Target: DUF2164 domain-containing protein, from Betaproteobacteria.

Target sequence: MTIQLAPAAQEAAIASLQRYFRENAEEPLGHLGARALLDYLLAEIGPSIYNQAVAEVQARMQQLVLDLDIDLHAEEFSYWTQPKGRRGKKA
Starting binder sequence, a 69-residue minibinder: SRIEKLKSALRDLLDEMEEAAEEMKEEISDAYGDDSVITIFYFAGVDDVLEDYKAEVQAALDELDELES

This is the structural model for those sequences.
């Protein structure tokens, strides 16, 4: 399972990795190396983070649907309680 | 009308879905920073699921519009 990031998100992730290395490592991370590392992270770590986000959103959306209150109702078993003209013989 | 009540409820649901997704994104950004790879990956998951849910609700709204025309 491989996550595909939109181009803007891909560039942001590459820049994020390069910034991390500038601030925390002795040697800078080049753009090509950052892209290779991003491919690894998307393949190995990405599915866990992505699946957690998906599960959390699904749970929240299901709660919103459960809280939805729509006044739609069909009257059941009403044939014998309707006005005489509407009951009809067999139709 | 009952169709208008259903359409109004579905439009409210779209708004609530977007608000909930933004709240979830804000929590992740607060915890990990706007430009962290964790935040970027999480946002991708949120956006994908939100897009799917919004498309289903919008399709229902479009069908209800056709019933009224």
């Amino acid at each position: 399972m491989t996550i595909q990031l939109a181009p803007a998100a891909q560039e942001a992730a590459i820049a994020s990795l390069q910034r991390y290395f500038r601030e925390n490592a002795e040697e800078p991370l080049g753009h090509l190396g950052a892209r290779a590392l991003l491919d690894y992270l998307l393949a190995e770590i990405g599915p866990s983070i992505y699946n957690q986000a998906v599960a959390e959103v699904q749970a929240r959306m299901q709660q919103l649907v459960l809280d939805l209150d729509i006044d739609l109702h069909a009257e059941e078993f009403s044939y014998w309680t309707q006005p005489k003209g509407r009951r009809g013989k067999k139709a | 009308s009952r169709i208008e009540k259903l359409k109004s409820a579905l439009r409210d649901l779209l708004d609530e879905m977007e608000e909930a997704a933004e709240e979830m994104k804000e929590e992740i950004s607060d915890a990990y920073g706007d430009d962290s790879v964790i935040t970027i990956f999480y946002f991708a998951g949120v956006d994908d699921v939100l897009e799917d849910y919004k498309a289903e609700v919008q399709a229902a709204l479009d069908e209800l519009d056709e019933l009224e025309s």

The structures and the binding outcomes described here are all computed predictions, and none has been measured.

## Met17 and Asp35

Does a candidate with arginine in place of Met17 and tryptophan in place of Asp35 improve binding, or is it a liability?

It's a liability, and a large one by prediction, so the parent stays as it is. In the parent, Met17 sits on the binder's first helix and rests against the target's Met61. Asp35 lies in the loop between the helices, where its backbone hydrogen-bonds to the target's Ser16. The model can't place the double mutant with confidence, so no new contacts can be read for either residue. A likely factor is arginine's positive charge, which suits a greasy neighbor like Met61 poorly. The two mutations arrive together, though, so the blame can't be divided.

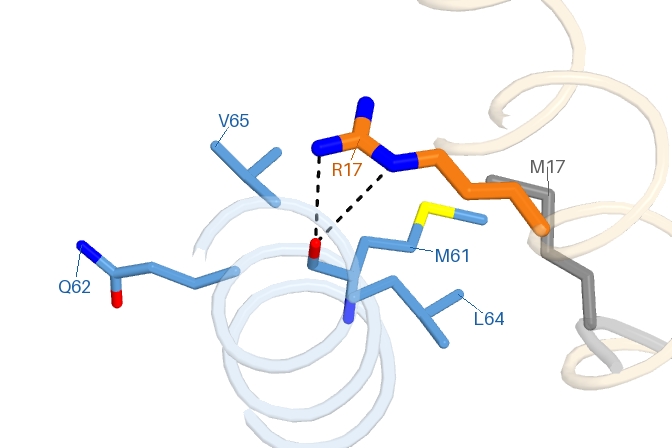
Arginine in place of the binder's Met17, with the old side chain in gray, the new one in orange, and the target's Met61, Gln62, Leu64 and Val65 in blue. The close-ups each come from a single predicted structure, whose polar contacts are dashed; the text counts only contacts that most of the models share.

## Ala9 and Ala44

Does putting valine in place of Ala9 and leucine in place of Ala44 compromise binding relative to the parent?

No, it matches the parent in predicted binding, and the parent is kept. Ala9 is on helix 1 and only grazes the target's Leu68, while Ala44 is on helix 2 and only grazes the target's Tyr50. Both larger side chains make fuller contact with those same residues. Elsewhere, the binder's Ile38 loses its contact with the target's Ile49. Perhaps the gains and the loss roughly cancel.

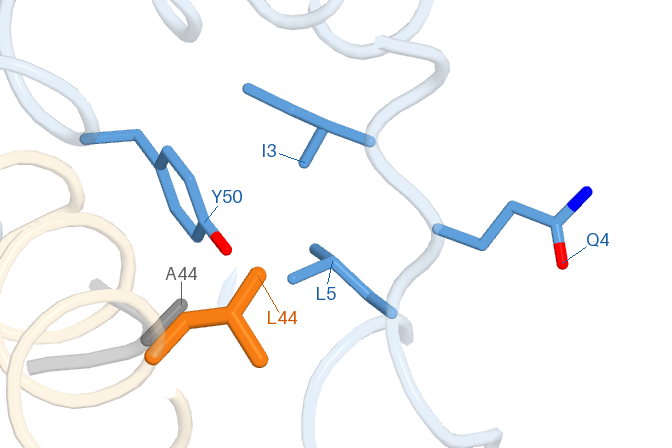
Leucine in place of the binder's Ala44, shown with the target's Ile3, Gln4, Leu5 and Tyr50.

## Lys5 and Ala9

Indicate whether asparagine in place of Lys5, together with methionine in place of Ala9, raises, lowers or preserves binding to the target.

It preserves it, as far as the prediction can tell, and the parent carries on unchanged. Lys5, on helix 1, has no lasting contact with the target, and neither does the asparagine. Met9 reaches further than alanine and lies against the target's Leu68, Asp71 and Leu72. That added contact brings no predicted gain, and the contacts don't show why.

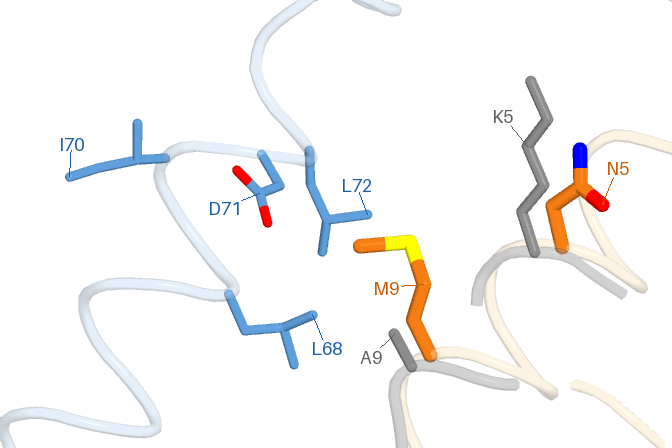
Methionine in place of Ala9 and asparagine in place of Lys5 on the binder, shown with the target's Leu68, Ile70, Asp71 and Leu72.

## Leu6 and Asp12

Could you give me your best estimate of whether methionine in place of Leu6, with glycine in place of Asp12, strengthens, weakens or preserves binding to the target?

It strengthens binding, by this computed estimate, and the candidate becomes the new parent. The contacts don't explain it. Leu6, on helix 1, rests against the target's Leu72, and the methionine that replaces it holds no steady contact. Asp12, on the same helix, touches nothing on the target before or after the change. The pair is predicted to be better despite a lost contact, and nothing here shows which mutation deserves the credit.

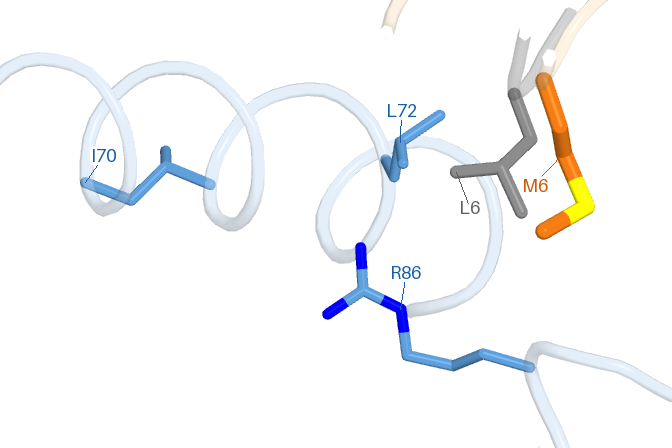
Methionine in place of the binder's Leu6, shown with the target's Ile70, Leu72 and Arg86.

## Ile38 and Ile40

Does alanine in place of Ile38, with valine in place of Ile40, undermine what the parent already does well against the target?

No, it keeps pace in predicted binding, though it doesn't replace the parent. Both residues are on helix 2. Ile38 rests against the target's Ile49, and the smaller alanine only brushes it. Ile40 touches the target's Leu5, Ala12 and Ala13, and valine keeps only Leu5. Nearby, the binder's Val37 gains the target's Leu42 while Phe41 loses the target's Leu41. Since both new side chains are still nonpolar, the surface may tolerate this modest trimming.

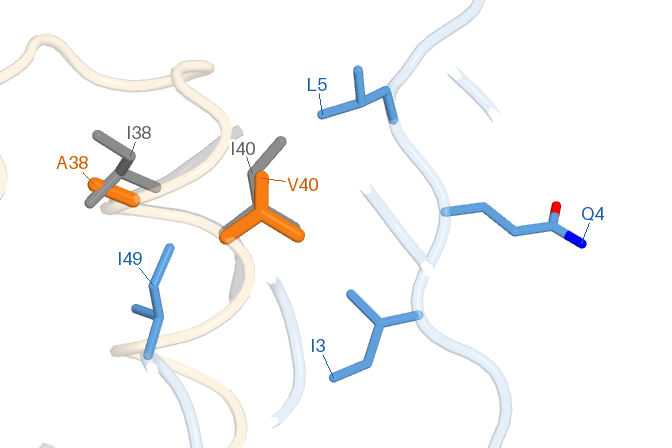
Valine in place of Ile40 and alanine in place of Ile38, with the old binder laid onto the new pose and the target's Ile3, Gln4, Leu5 and Ile49 drawn.

## Glu63

Should I prioritize asparagine in place of Glu63 when choosing which binders to make?

There's no particular reason to, because predicted binding is unchanged and the parent stays. Glu63 is near the end of helix 2 and has no steady contact with the target. Asparagine has none either. Removing a negative charge here probably matters little because the side chain isn't engaged in the first place.

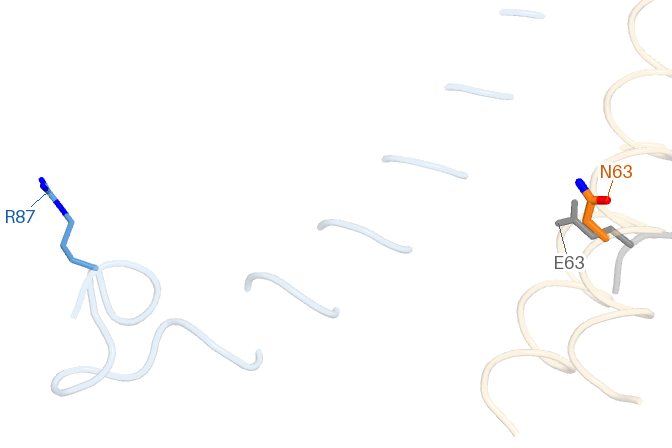
Asparagine in place of the binder's Glu63, shown with the target's Arg87.

## Met17 and Ile38

Does arginine in place of Met17, with glutamine in place of Ile38, improve binding, or is it a liability?

It's a liability, with a large predicted drop, and the parent is retained. In this parent Met17 lies against the target's Met61 and Leu64, and Ile38 against the target's Ile49. Once again the model finds no placement it can trust, so the new contacts are unknown. Both mutations put a polar or charged group where a greasy one sat, which probably suits these neighbors badly. Arginine at position 17 has now appeared in two large failures, but with a different partner each time, so it is a strong suspect and not a proven cause.

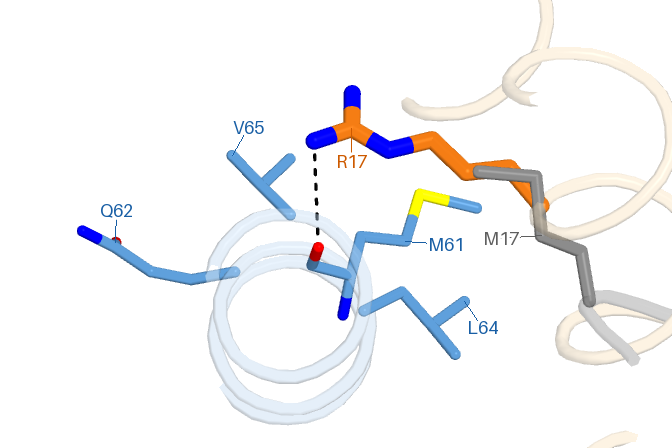
Arginine in place of the binder's Met17, shown with the target's Met61, Gln62, Leu64 and Val65.

## Val37 and Asp48

Does alanine in place of Val37, with glycine in place of Asp48, compromise binding relative to the parent?

Yes, the prediction is that it does, clearly though not drastically, so the parent remains. Val37, at the start of helix 2, rests against the target's Leu17, and alanine loses that contact. Asp48, further along the helix, both hydrogen-bonds to the target's Tyr50 and lies against it, and glycine does neither. The binder's Phe41 also lets go of the target's Leu41. The simplest inference is that the replacements are too small to keep these contacts, but the two losses can't be weighed separately.

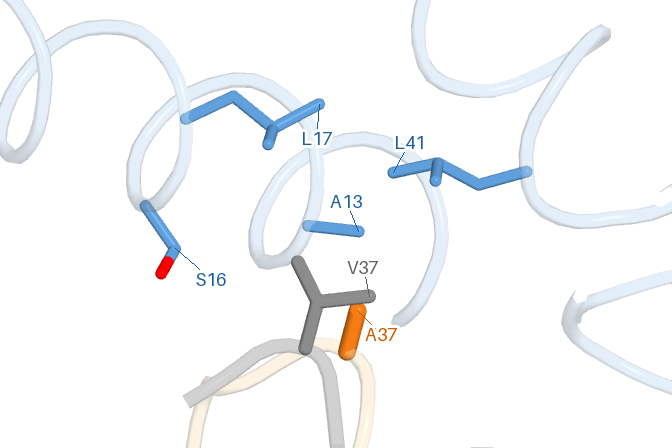
Alanine in place of the binder's Val37, shown with the target's Ala13, Ser16, Leu17 and Leu41.

## Met17

Indicate whether leucine in place of Met17 raises, lowers or preserves binding to the target.

It raises predicted binding, and this candidate becomes the parent. Met17 touches the target's Met61 and Leu64. Leucine keeps both and adds Val57 and Arg60. Around it, the binder's Leu13 gains the target's Met61, while the target's Gln58 is picked up by Tyr53 and dropped by Val49. This mutation is made alone, so the gain belongs to it. Leucine is nonpolar, as methionine is, and probably suits this largely greasy patch for that reason.

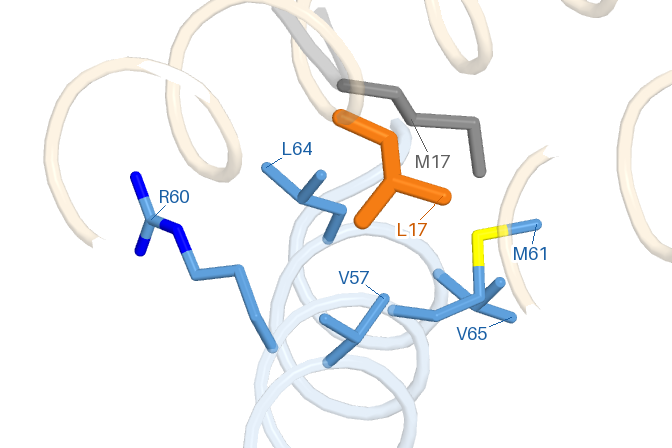
Leucine in place of the binder's Met17, shown with the target's Val57, Arg60, Met61, Leu64 and Val65.

## Met24 and Asp34

Could you give me your best estimate of whether tyrosine in place of Met24, with proline in place of Asp34, strengthens, weakens or preserves binding to the target?

It strengthens binding, by this modelled estimate, and the candidate is carried forward as the parent. Met24, on helix 1, touches the target's Val57 and Arg60. The larger, aromatic tyrosine keeps both and adds Ala53 and Glu56, which may be part of the gain. Position 34, in the loop, has no steady contact before or after. Two salt bridges also appear, from the binder's Arg2 to the target's Glu76 and from the binder's Glu27 to the target's Arg60. Leu13 gains the target's Leu68 but gives up Met61 and Val65, and Leu17 gives up Val57. Proline's share of the gain stays unknown.

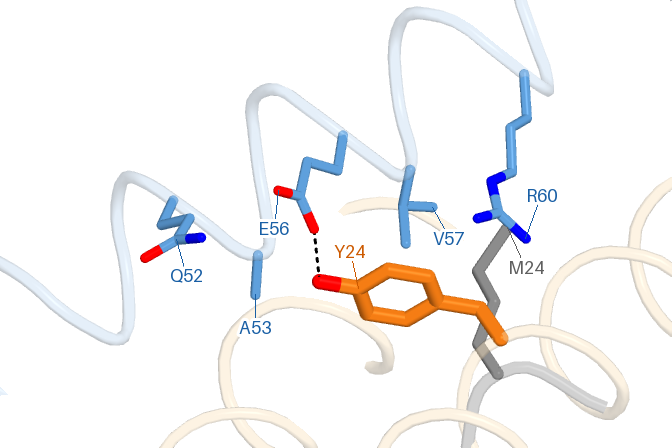
Tyrosine in place of the binder's Met24, shown with the target's Gln52, Ala53, Glu56, Val57 and Arg60.

## Ala21

Does tyrosine in place of Ala21 undermine what the parent already does well against the target?

Yes, badly, according to the prediction, and the parent is kept. Ala21 is on helix 1 and only skims the target's Met61. Tyrosine, although much bigger, finds no steady contact of its own. The binder's Met6 gains the target's Leu72, but the salt bridge from Arg2 to the target's Glu76 disappears, Tyr24 loses the target's Ala53, and Tyr53 loses the target's Val65. As the only mutation, it carries the whole loss. A plausible reading is that this spot has no room for so large a side chain.

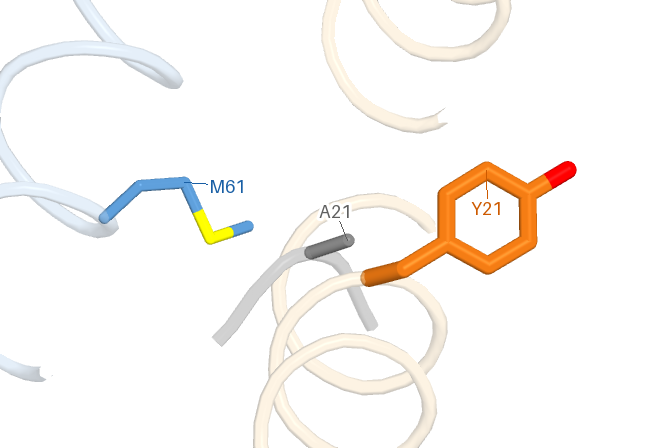
Tyrosine in place of the binder's Ala21, shown with the target's Met61.

## Val37 and Val49

Should I prioritize histidine in place of Val37, with tyrosine in place of Val49, when choosing which binders to make?

No, deprioritize it; predicted binding falls a long way, and the parent stands. Both valines are on helix 2. Val37 lies against the target's Ala13 and Leu17, and Val49 against the target's Val54, Val57 and Gln58. The variant has no reliable modelled placement, so its contacts can't be described. Both replacements are bulkier and more polar than valine, which probably fits these mostly nonpolar neighbors poorly. Which of the two does more harm is not resolved.

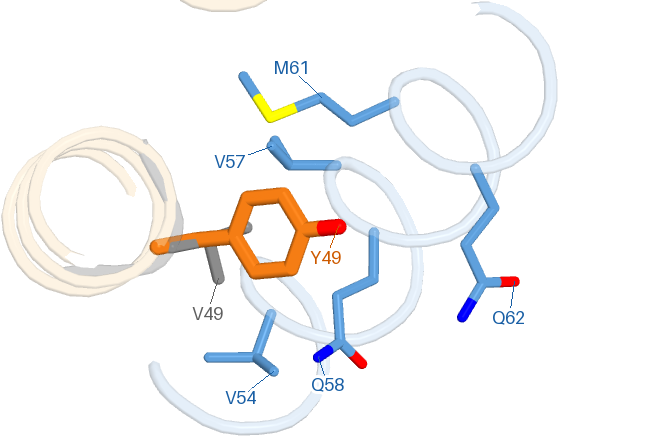
Tyrosine in place of the binder's Val49, with the variant laid onto the earlier design's pose and the target's Val54, Val57, Gln58, Met61 and Gln62 drawn.

## Glu27 and Val46

Does isoleucine in place of Glu27, with glutamate in place of Val46, improve binding, or is it a liability?

It's a liability by prediction, a plain one, and the parent is unchanged. On helix 1, Glu27 forms a salt bridge with the target's Arg60, which uncharged isoleucine cannot do. On helix 2, Val46 rests against the target's Val57, and glutamate still touches it. The binder's Leu13 gains the target's Met61, and Leu17 gains Val57 and Arg60. Against that, Arg2 loses its salt bridge to the target's Glu76, Tyr24 loses Ala53, and Val37 loses Ala13. The missing charge pair may contribute, but the mutations aren't separated.

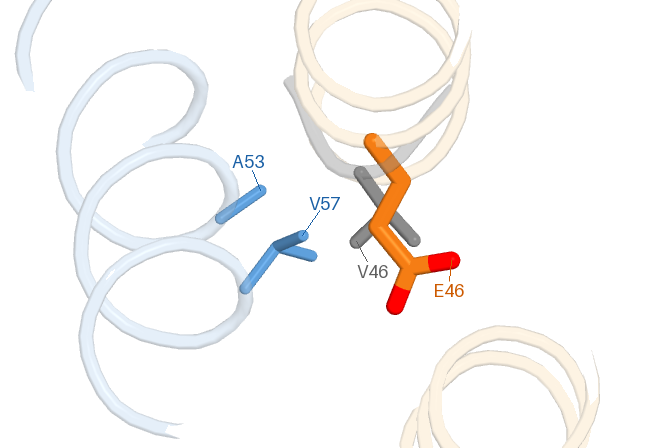
Glutamate in place of the binder's Val46, shown with the target's Ala53 and Val57.

## Arg2 and Phe41

Does glycine in place of Arg2, with tryptophan in place of Phe41, compromise binding relative to the parent?

Yes, severely, in the computed ranking, so the parent stays. Arg2, at the start of helix 1, has a salt bridge to the target's Glu76, which glycine cannot form. Phe41, on helix 2, sits among the target's Leu5, Leu38, Leu41, Leu42, Gly46 and Ile49. Tryptophan keeps Leu42, Gly46 and Ile49, loses the other three leucines, and meets Ile3, Pro47 and Tyr50 instead. The binder's Ala44 gains Tyr50, but Asp35 loses a salt bridge to the target's Arg19, Val37 loses Leu17, and Val46 loses Val57. Tryptophan's extra size may be what shifts the contacts, though the loss of Arg2 is mixed in.

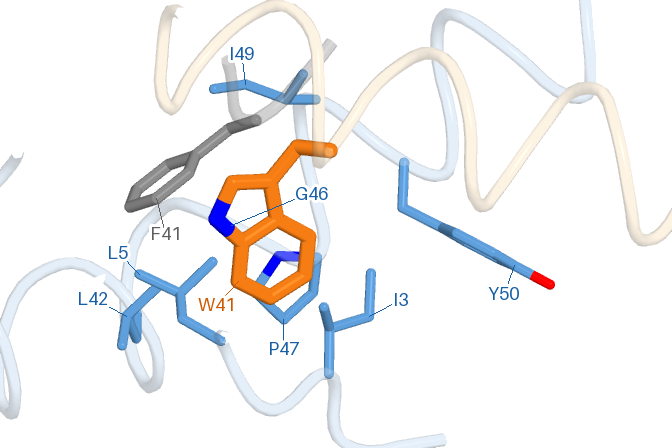
Tryptophan in place of the binder's Phe41, shown with the target's Ile3, Leu5, Leu42, Gly46, Pro47, Ile49 and Tyr50.

## Phe41 and Tyr53

Indicate whether tyrosine in place of Phe41, with glutamine in place of Tyr53, raises, lowers or preserves binding to the target.

It lowers predicted binding by a large margin, and the parent holds. Tyr41 keeps the target's Leu42, Gly46 and Ile49 but trades Leu5, Leu38 and Leu41 for Met1 and Ile3. At position 53, also on helix 2, tyrosine touches the target's Met61 and Val65, and glutamine keeps only Met61. Val37 and Ala44 pick up some new contacts, while Arg2 loses its salt bridge to Glu76 and Asp35 loses both its backbone hydrogen bond to Ser16 and its salt bridge to Arg19. Both mutations add polarity in greasy surroundings, a likely but unseparated cause.

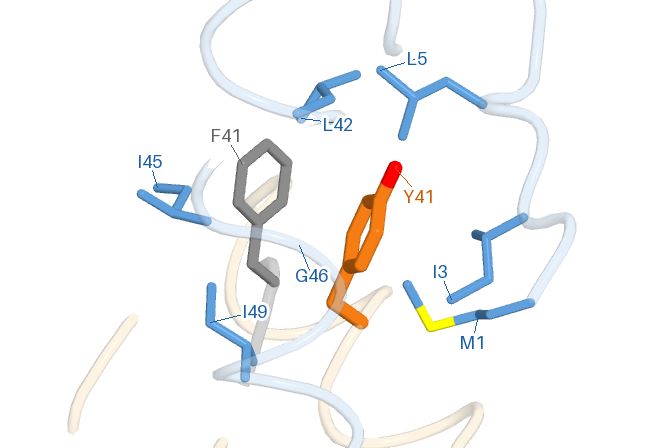
Tyrosine in place of the binder's Phe41, shown with the target's Met1, Ile3, Leu5, Leu42, Ile45, Gly46 and Ile49.

## Leu10 and Tyr24

Could you give me your best estimate of whether phenylalanine in place of Leu10, with histidine in place of Tyr24, strengthens, weakens or preserves binding to the target?

It weakens binding, by this predicted estimate, and the parent is retained. Both positions are on helix 1. Leu10 hardly meets the target's Leu68, and phenylalanine makes firmer contact with it. Tyr24 covers the target's Ala53, Glu56, Val57 and Arg60, while histidine keeps only Glu56 and Val57. Ala9 and Tyr53 each gain a contact, and Tyr42 swaps its hydrogen bond from the target's Gln52 to Glu56. The smaller ring's reduced coverage is a reasonable suspect, but not an isolated one.

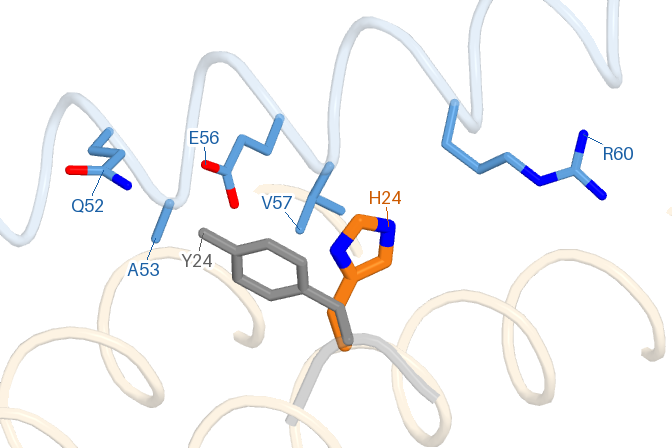
Histidine in place of the binder's Tyr24, shown with the target's Gln52, Ala53, Glu56, Val57 and Arg60.

## Leu10 and Glu27

Does phenylalanine in place of Leu10, with aspartate in place of Glu27, undermine what the parent already does well against the target?

No, it keeps pace in predicted binding, but the parent is not replaced. Phe10 again lies against the target's Leu68. Aspartate has the same charge as glutamate but is shorter, which may be why the salt bridge to the target's Arg60 is lost. That loss brings no net penalty here, although the phenylalanine could be masking one.

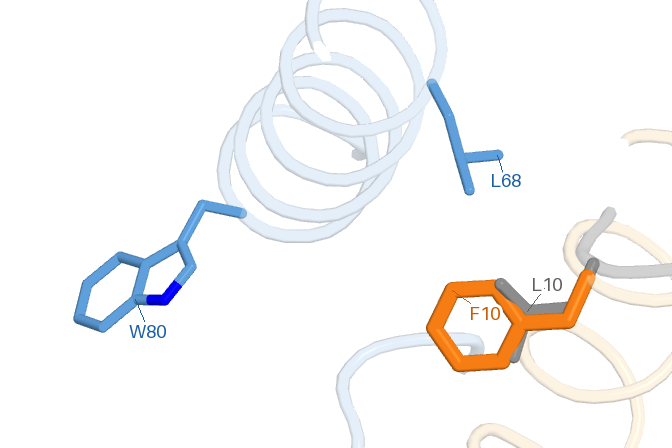
Phenylalanine in place of the binder's Leu10, shown with the target's Leu68 and Trp80.

## The design that remains

Which design is the overall best? It is the last parent, which carries Met6, Gly12, Leu17, Tyr24 and Pro34, and it is predicted to bind far better than the starting design.

Final binder sequence: SRIEKMKSALRGLLDELEEAAEEYKEEISDAYGPDSVITIFYFAGVDDVLEDYKAEVQAALDELDELES

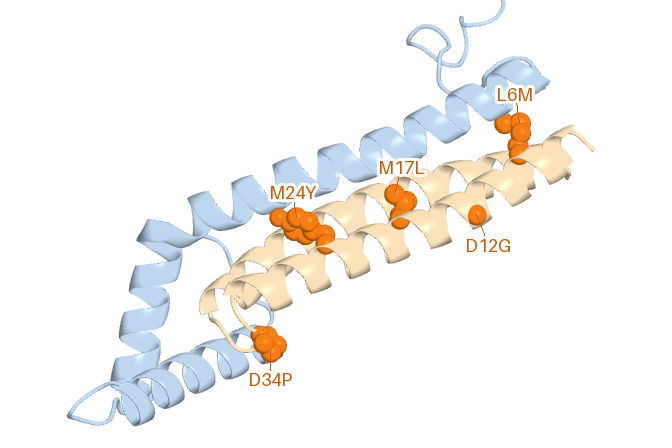
The whole final complex, with the target in pale blue, the binder in pale orange, and the side chains that differ from the start as orange spheres.

## What this target wants from a binder

Which positions carry the interface, and what does each need? The predictions favor a greasy core on helix 2 centered on Phe41, which sits among the target's Leu5, Leu38, Leu41, Leu42, Gly46 and Ile49. Tryptophan and tyrosine there both accompany large losses, each alongside another mutation. Valine looks best kept at 37, 46 and 49, since every replacement tried comes in a pair that does worse.

On helix 1, leucine at 17 is the clearest lesson, because it improves predicted binding on its own; arginine there appears in two large failures. Tyrosine at 24 is favored for its broad contact, though it arrives with Pro34, and histidine does worse in company with Phe10.

Where does polarity help? Asp48 pairs with the target's Tyr50, and Asp35 with Ser16 and Arg19, so both seem worth keeping. The salt bridge from Glu27 to Arg60 looks useful but perhaps not essential.

What should be avoided? Avoid charge at position 17 and bulk at position 21, where tyrosine alone is predicted to be very costly. Extra contact is no guarantee either: larger side chains at position 9 bring no predicted gain, while the pair Met6 and Gly12 helps for reasons the contacts don't reveal.